Target, Photosystem I assembly protein Ycf3 from *Microcystis aeruginosa*: MAYLNRGVLYYHQQQEPDLALSDYNQAININPREAQAYANRGVLYYYRQEREKAIRDLRQAAELFRQQGDAFYEEIMKVLRELGAV
Starting binder, an antibody Fv with heavy and light variable domains: VH: EVQLVESGGGLVQPGGSLRLSCVASGLTVSKYPMSWVRQAPGKGLEWVSAIHSKGGFTYYSDSVKGRFTISRDSSMNTLYLQMDSLRVEDTAVYFCAREFYEYNEGAILGSHGLDYWGQGTLVTVSS VL: QSVVTQPPSVSAAPGQKVTISCSGGSFNLKYSSVSWYQQLPGTAPKLLIYDDNKRPSGIPDRFSGSKSGTSATLDITGLQTGDEADYYCGTSRFIFLIQVFGGGTKLTVL

This is the structural model for those sequences.
């Protein structure tokens, strides 16, 4: 959780995408089922134009949200459809 | 003292085209995500299109996708909306607005609102 | 698809409190920030609340926002006749800068 929150801060308020990526990676290492961490890392990869890495992470986030019964699954699936990945 | 000024609205027949402009002062258009939002007479707000500050990413509502094109010109500090194949249901006041982007703990990344708005320009699509 | 819902109208007398709701239904507000906009007659919308409960500079504290689960609320206390306006909640869809607005609530001050 702390790494997830700090990574978002680095990305948006401090314009530090590499530090944000490091924090998202750490959040996933600590909790591999943290759907928000994959979603945020997928967004970061998308805006860095790393499309395949973005799709991989967004798919993982979607699957985790689905397993957790979280309706945000549908929002991520709409993004994946726009990217041509479903 | 941010100011956004829309222009280019007017009366046009169905199937016609218009280009809207939004000239900014007090901010640099290319440094912020920017949106077009419209409001049909007597109706609510409807988001139309957005352009991200980074990488030139553009987004459209389903109602305008394929017909409208958002763009910007950094040298003129201006946001544009090219509207083609206009329909009667496109009749509205069109606002440009700046995306306000701020982290909210626990929220997944996204826009947090529109903090500066222009006064709008009226587009009327009628025979 | 993702639609946020507001009551079409609310009313109260000067000095009273009103509450305007914004419900996501199937759209999950849990992962998105909610903003509120005031639109006075004949004017452009103005940002009233951002990030669920924060006020931009110049917005008095009698305007307050909150969010719980799939629902958000704008409270207006000490109602004034100048508060008569349309109020919109807004949020964004993930990643694509897509804005989603509620249908709007007309506030009448009697």
């Amino acid at each position: 959780m702390a790494y997830l929150n700090r990574g978002v801060l680095y990305y948006h308020q401090q314009q530090e995408p590499d530090l944000a990526l490091s924090d998202y990676n750490q959040a996933i290492n600590i909790n591999p089922r943290e759907a928000q961490a994959y979603a945020n890392r997928g967004v970061l990869y998308y805006y860095r134009q790393e499309r395949e890495k973005a799709i991989r992470d967004l798919r993982q986030a979607a699957e985790l949200f689905r397993q957790q019964g979280d309706a945000f699954y549908e929002e991520i699936m709409k993004v994946l459809r726009e990217l041509g990945a479903v | 003292e941010v100011q956004l000024v829309e222009s280019g609205g007017g009366l046009v027949q169905p199937g016609g085209s218009l280009r809207l402009s939004c000239v900014a002062s007090g901010l640099t258009v290319s440094k912020y995500p920017m949106s077009w939002v419209r409001q049909a007479p007597g109706k609510g707000l409807e988001w139309v299109s957005a352009i991200h500050s980074k990488g030139g990413f553009t987004y459209y509502s389903d109602s305008v996708k394929g017909r409208f094109t958002i763009s910007r010109d950094s040298s003129m500090n201006t946001l544009y909306l090219q509207m083609d194949s206009l329909r009667v249901e496109d009749t509205a006041v069109y606002f440009c607005a700046r995306e306000f982007y701020e982290y909210n703990e626990g929220a997944i990344l996204g826009s947090h609102g529109l903090d500066y708005w222009g006064q709008g320009t009226l587009v009327t699509v009628s025979s | 698809q993702s639609v946020v819902t507001q009551p079409p109208s609310v009313s109260a007398a000067p000095g009273q409190k009103v509450t305007i709701s914004c419900s996501g239904g199937s759209f999950n507000l849990k992962y998105s920030s909610v903003s509120w906009y005031q639109q006075l007659p004949g004017t452009a919308p103005k940002l009233l609340i951002y990030d669920d409960n924060k006020r931009p500079s110049g917005i008095p504290d009698r305007f307050s926002g909150s969010k719980s689960g799939t629902s958000a609320t704008l409270d207006i206390t000490g109602l004034q006749t100048g508060d008569e306006a349309d109020y919109y909640c807004g949020t964004s869809r993930f990643i694509f800068l897509i804005q989603v607005f509620g249908g709007g609530t007309k506030l009448t001050v009697l």

Residues are numbered sequentially along each chain shown. Ycf3 helps assemble photosystem I. The site considered here combines a loop around the target's Y10 to E16 with neighboring helices that present aromatic and aliphatic side chains, among them Y46, Y47, F65 and F72. Polar and charged groups such as Q14, N40, D70 and K78 lie among them.

The structures here were modelled, and every effect on binding was judged from a computed interface score; nothing was measured at the bench.

## Variant 1: heavy I108V, light F27L, light F96Y

In the variant carrying heavy I108V, light F27L and light F96Y, the predicted interaction with the target was weakened, so the parent stayed unedited. I108 sits in the third heavy loop, F27 in the first light loop and F96 in the third. Neither parent nor variant had a dependable modelled placement on the target. The edits trimmed two hydrophobic side chains and added a hydroxyl to a third, but no contacts showed which mattered.

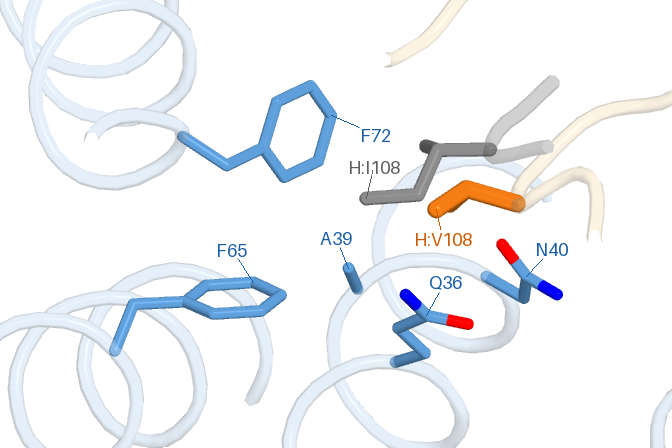
Heavy I108V, old side chain gray and new one orange, with target residues Q36, A39, N40, F65 and F72 in blue. These views use one predicted model apiece and draw its polar contacts as dashes; the text counts only contacts that most of the models share.

## Variant 2: heavy Y59P, light R93Y

With heavy Y59P and light R93Y made together, the complex was predicted to form less readily than the parent's. Y59 lies in the second heavy loop, R93 in the third light loop. One edit removed an aromatic hydroxyl, the other a positive charge. With no reliable pose on either side of the change, the loss could not be assigned to either, and both were dropped.

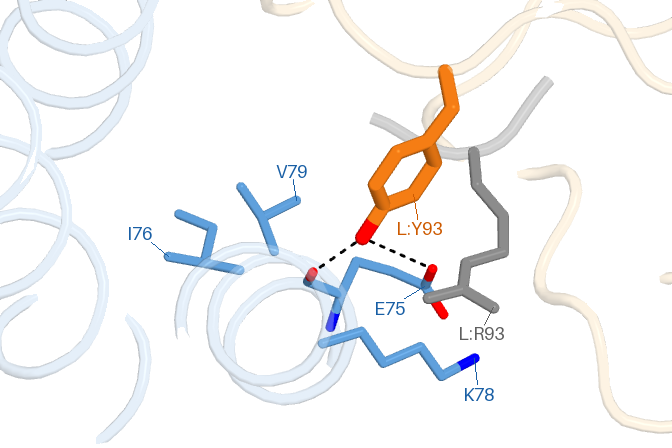
Light R93Y beside target residues E75, I76, K78 and V79.

## Variant 3: heavy G106L

With heavy G106L applied, binding was predicted to go down. This was a single edit, so the drop belonged to it alone. G106 is in the third heavy loop, and leucine put a bulky hydrophobic side chain where there had been none. That bulk may have suited the loop poorly, but the pose was too uncertain to show how. Glycine was kept.

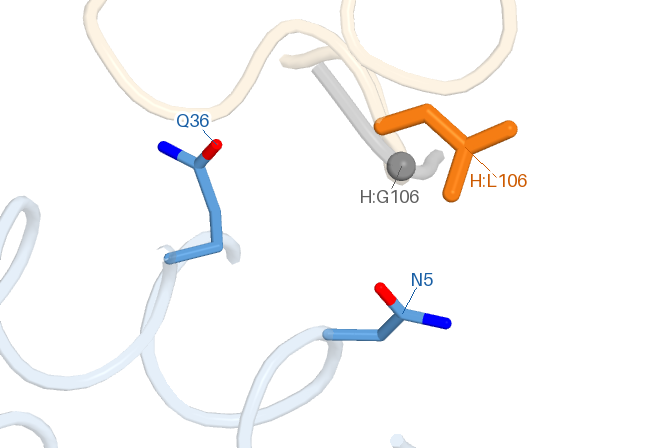
Heavy G106L with target residues N5 and Q36.

## Variant 4: heavy Y103D, light K30R

Logged for heavy Y103D with light K30R: binder predicted looser than the parent. Y103, in the third heavy loop, exchanged an aromatic ring for a small acid; K30, in the first light loop, kept its positive charge in a different shape. The first was the more drastic change chemically, but no trustworthy contacts separated the two. Neither was carried forward.

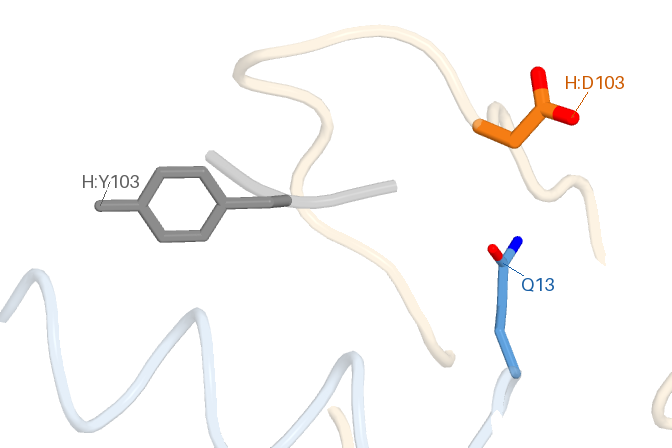
Heavy Y103D near target residue Q13, with the old binder laid onto the new pose.

## Variant 5: heavy G55V, heavy Y103R, light S26N

In the variant with heavy G55V, heavy Y103R and light S26N, the interaction with the target was predicted to be weakened. G55 belongs to the second heavy loop and S26 to the first light loop. Y103 now became a long, positively charged side chain. The model gave no firm placement before or after, so the contacts left the result unexplained. The parent was unchanged.

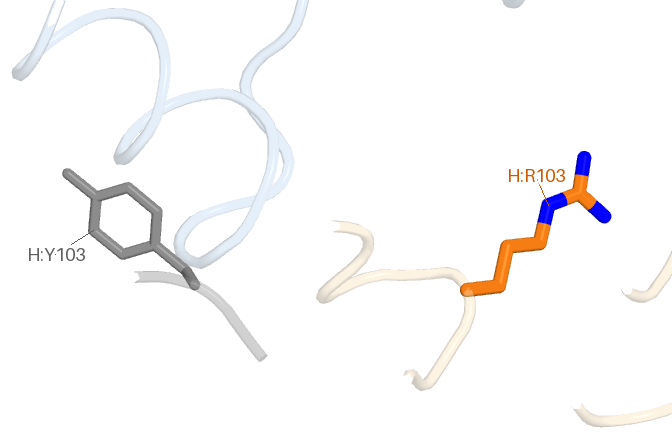
Heavy Y103R, with the old binder laid onto the new pose and no target residue close enough to be drawn.

## Variant 6: heavy F57Y, heavy Y103T, heavy E105T

When the binder took on heavy F57Y, Y103T and E105T, its complex was predicted to form less readily. F57 is in the second heavy loop; the other two are in the third. The set added a hydroxyl at 57, removed an aromatic ring at 103 and removed a negative charge at 105. No settled pose showed which change counted, and all three were set aside.

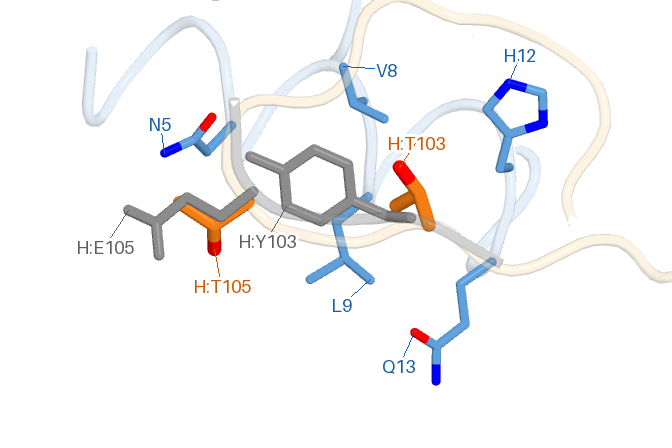
Heavy Y103T and E105T near target residues N5, V8, L9, H12 and Q13.

## Variant 7: heavy Y101M, light I95V, light L97P

With heavy Y101M, light I95V and light L97P applied, predicted binding went down. Y101 sits in the third heavy loop, I95 and L97 in the third light loop. The edits replaced an aromatic with a flexible aliphatic, shortened an isoleucine and introduced a rigid proline. Any of these could have contributed; without a credible pose, none could be singled out. The parent stood.

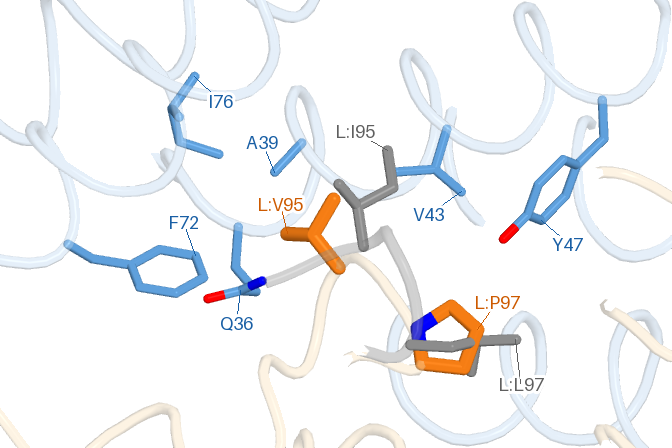
Light I95V and L97P near target residues Q36, A39, V43, Y47, F72 and I76, with the old binder laid onto the new pose.

## Variant 8: heavy F57Y, light F27G, light Y31F

Logged for heavy F57Y with light F27G and Y31F: binder predicted looser than the parent. The two light edits fell in the first light loop, one deleting an aromatic side chain and the other only a hydroxyl. F57Y had already appeared in a weaker combination, but again it was not alone. The uncertain models offered no contact-based reason, and the edits were discarded.

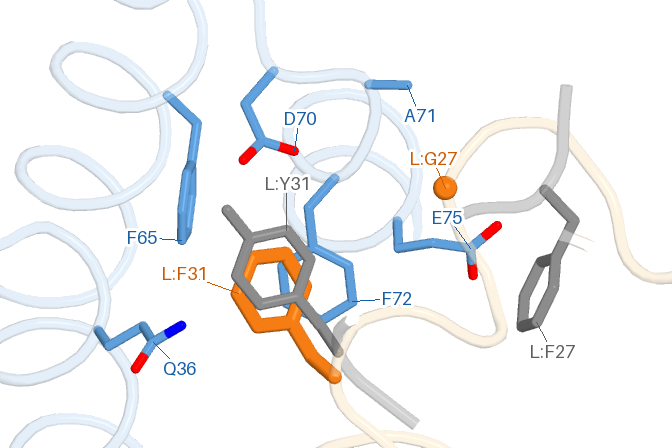
Light Y31F and F27G near target residues Q36, F65, D70, A71, F72 and E75.

## Variant 9: heavy Y103W, heavy I108F, light I95L

In the variant with heavy Y103W, heavy I108F and light I95L, the predicted interaction was weakened. Y103W kept an aromatic but enlarged it, I108F replaced an aliphatic with a ring, and I95L only changed the branching. Retaining hydrophobic character was therefore not enough for this set, though the lack of a confident placement hid the cause. The starting binder remained the parent.

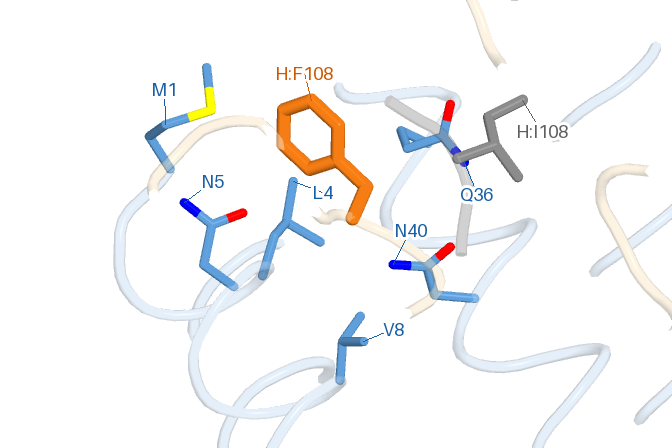
Heavy I108F near target residues M1, L4, N5, V8, Q36 and N40, with the old binder laid onto the new pose.

## Variant 10: heavy S53E, heavy E105S

When the binder took on heavy S53E and E105S, its complex was predicted to form more readily, and both edits were carried forward. S53 is in the second heavy loop, E105 in the third. A more dependable pose now emerged, yet E53 made no lasting contact and S105 only grazed the target's N5. These contacts did not explain the gain, nor did they divide it between the edits.

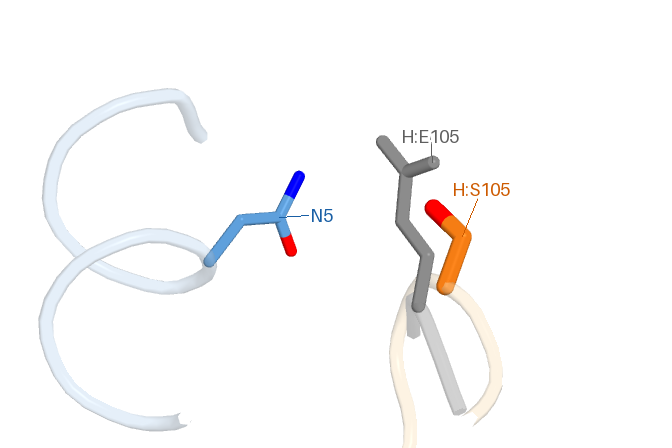
Heavy E105S beside target residue N5.

## Variant 11: heavy F57W, heavy I108V

With heavy F57W and I108V applied to the new parent, predicted binding went down by a large margin. In that parent, F57 had lain against the target's Y46, Y47 and Q49, while I108 had nestled among Q36, A39, F65 and F72. The variant lost its reliable pose. The larger ring and the shorter aliphatic may each have fitted less well, but the pair was not separated. Both were rejected.

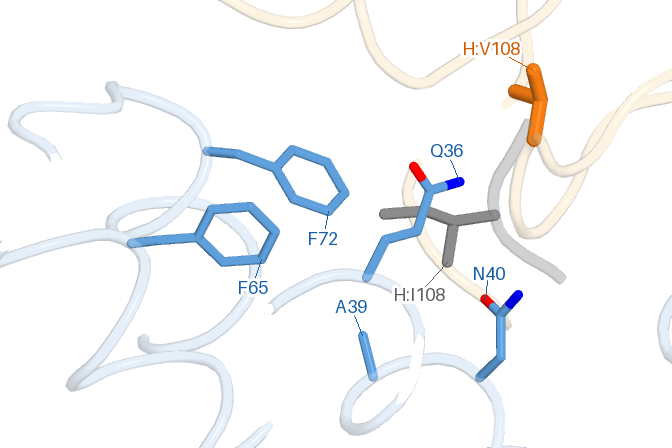
Heavy I108V among target residues Q36, A39, N40, F65 and F72.

## Variant 12: heavy Y101I, heavy L109G, light F96G

Logged for heavy Y101I and L109G with light F96G: binder predicted tighter than the parent. All three became part of the new parent.

Y101 gave up its contact with the target's H12 for a faint one with Q13. L109 lost packing against Y11, H12, Y24, N40 and V43, and F96 lost Y46, V79 and E82. Even so, both new glycines kept their backbone hydrogen bonds, to N40 and Y47 respectively. The pose shifted, and light R93 moved from an unfavorable approach to K78 into a salt bridge with E82. That charge pairing may have helped offset the lost packing, but credit could not be assigned to one edit.

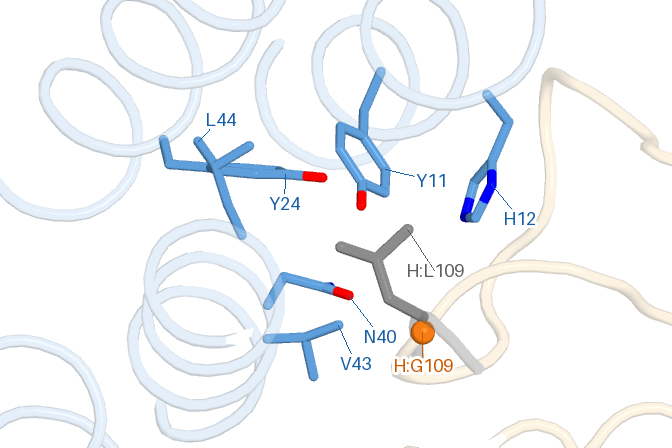
Heavy L109G near target residues Y11, H12, Y24, N40, V43 and L44.

## Variant 13: heavy K31E, heavy I101V, heavy N104S

In the variant with heavy K31E, I101V and N104S, the interaction with the target was predicted to be weakened. K31, in the first heavy loop, lost a slight contact with Q15. V101 gained packing on H12 and a backbone hydrogen bond to Q13, while S104 just reached L9.

Elsewhere, light R93 left E82 and again approached the like-charged K78, and light G96 lost its backbone bond to Y47. The poorer charge arrangement may have outweighed the local gains. The parent kept K31, I101 and N104.

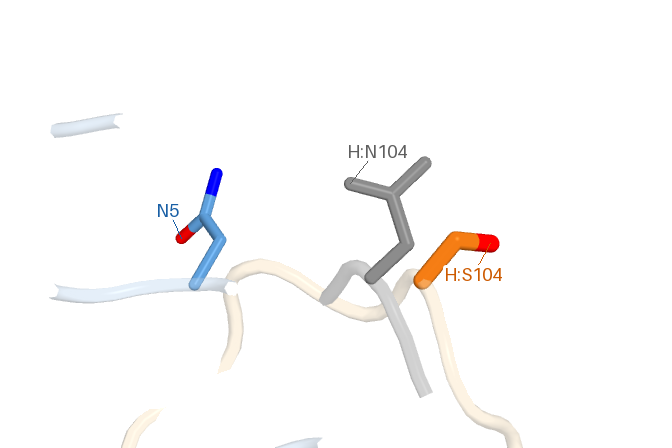
Heavy N104S beside target residue N5.

## Variant 14: heavy I101Y

When the binder took on heavy I101Y, its complex was predicted to form more readily. The edit was made alone, so the gain was its own, and Y101 was carried forward. It restored the starting residue, now in a different background.

I101 had only brushed the target's Q13; Y101 packed against Q14. In the shifted pose, K31 made a backbone hydrogen bond to Q14, E53 hydrogen-bonded to Q14, and Y103 paired backbone to backbone with H12. A backbone bond from G106 to Q36 was lost. The larger, partly polar tyrosine probably suited this polar loop better than isoleucine.

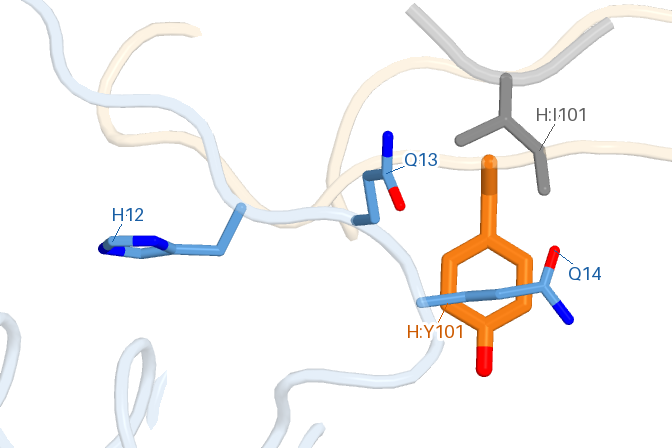
Heavy I101Y near target residues H12, Q13 and Q14.

## Variant 15: heavy Y59P, heavy Y103G

With heavy Y59P and Y103G applied, predicted binding went down by a large margin. Y59 had hydrogen-bonded to the target's Y46 and Y47; P59 made no lasting contact. Y103 had packed across H12, Q13, Q14, E16, P17, A20 and L44, and its side chain had bonded to the backbone of Q14. G103 merely grazed L9.

K31 and E53 also lost their bonds to Q14. Losing a large aromatic side chain and a hydroxyl probably contributed, though the edits' shares were not isolated. The parent retained both tyrosines.

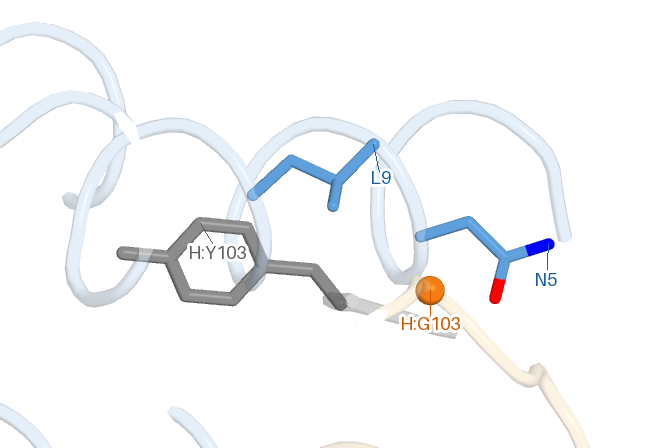
Heavy Y103G near target residues N5 and L9, with the old binder laid onto the new pose.

## Variant 16: heavy S105E, heavy G109L

Logged for heavy S105E with G109L: binder predicted far looser than the parent. S105 had packed on the target's Y10 and hydrogen-bonded to its backbone through both its own backbone and its side chain. E105 instead bonded to N5. L109 lost the backbone bond to N40 and only lightly met H12.

The bonds from K31 and E53 to Q14 disappeared too. The larger, charged glutamate may have fitted less well beside Y10, but leucine's bulk could equally have contributed. S105 and G109 were kept.

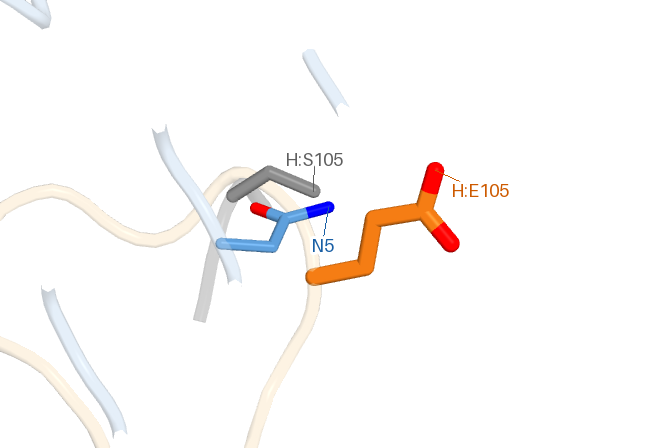
Heavy S105E beside target residue N5, with the old binder laid onto the new pose.

## Variant 17: heavy K31P, heavy S111V

In the variant with heavy K31P and S111V, the predicted interaction was greatly weakened. K31 had made a backbone hydrogen bond to the target's Q14, and S111, in the third heavy loop, had lightly touched Y11. Neither replacement held a lasting contact.

E53 lost its bond to Q14, and Y103 lost both its backbone pairing and its packing with H12. Proline's reduced backbone hydrogen-bonding capacity may have contributed, but S111V came with it. Both edits were rejected.

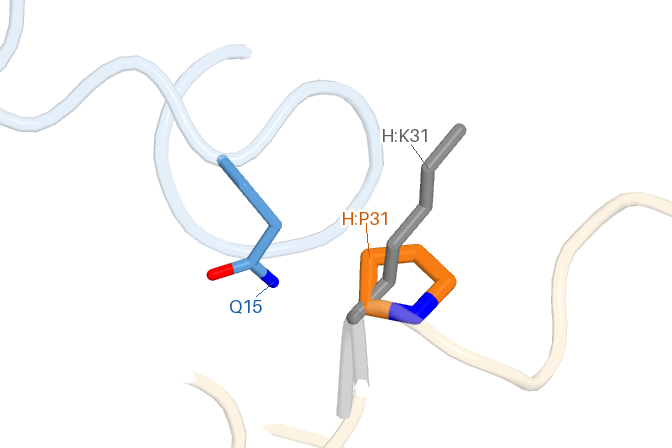
Heavy K31P near target residue Q15, with the old binder laid onto the new pose.

## The final design

The overall best was the parent established by heavy I101Y. Relative to the start, it carried heavy S53E, E105S and L109G and light F96G; heavy 101 was tyrosine again. It was predicted to bind far better than the start, with moderate confidence in the interface.

Final binder, heavy and light: VH: EVQLVESGGGLVQPGGSLRLSCVASGLTVSKYPMSWVRQAPGKGLEWVSAIHEKGGFTYYSDSVKGRFTISRDSSMNTLYLQMDSLRVEDTAVYFCAREFYEYNSGAIGGSHGLDYWGQGTLVTVSS VL: QSVVTQPPSVSAAPGQKVTISCSGGSFNLKYSSVSWYQQLPGTAPKLLIYDDNKRPSGIPDRFSGSKSGTSATLDITGLQTGDEADYYCGTSRFIGLIQVFGGGTKLTVL

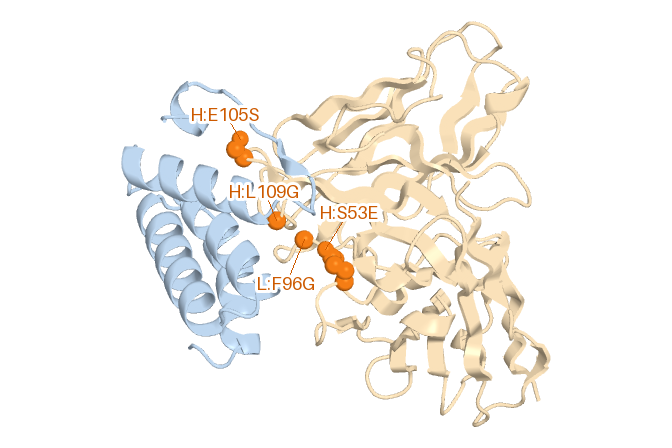
The whole final complex, target pale blue and binder pale orange, with side chains that differ from the start shown as orange spheres.

## What this target wants from a binder

The predictions favored a heavy chain that met the target's Y10 to P17 region with both aromatic packing and hydrogen bonds. Y101 was the clearest case: tyrosine beat isoleucine in a single-edit comparison. Y103 had the broadest contact, and aspartate, arginine, threonine, tryptophan and glycine all appeared in weaker variants, though always with other edits. E53 and the backbone of K31 both reached Q14. At 105, small, polar serine was favored near Y10; threonine and glutamate appeared in losing combinations.

Around the target's Y46 and Y47, the predictions favored F57 for packing and Y59 for hydrogen bonding. I108 filled the pocket formed by Q36, A39, F65 and F72; neither valine nor phenylalanine was favored there, but neither was tested alone. G109 kept a backbone bond to N40 without needing a side chain.

On the light chain, hydrophobic F94 and I95 covered the patch around V43 and V79, while K30 paired with D70 and Y31 both packed near it and hydrogen-bonded to it. R93 remained close to like-charged K78, a possible weakness, although R93Y did not help in its one combination.

The predictions advise against bulk at heavy 106, where leucine alone was unfavorable. They also urge caution with proline at heavy 31 or 59, and with giving up the tyrosine at 103. Most of these lessons rest on combined edits, so they are best treated as leads for single-change tests.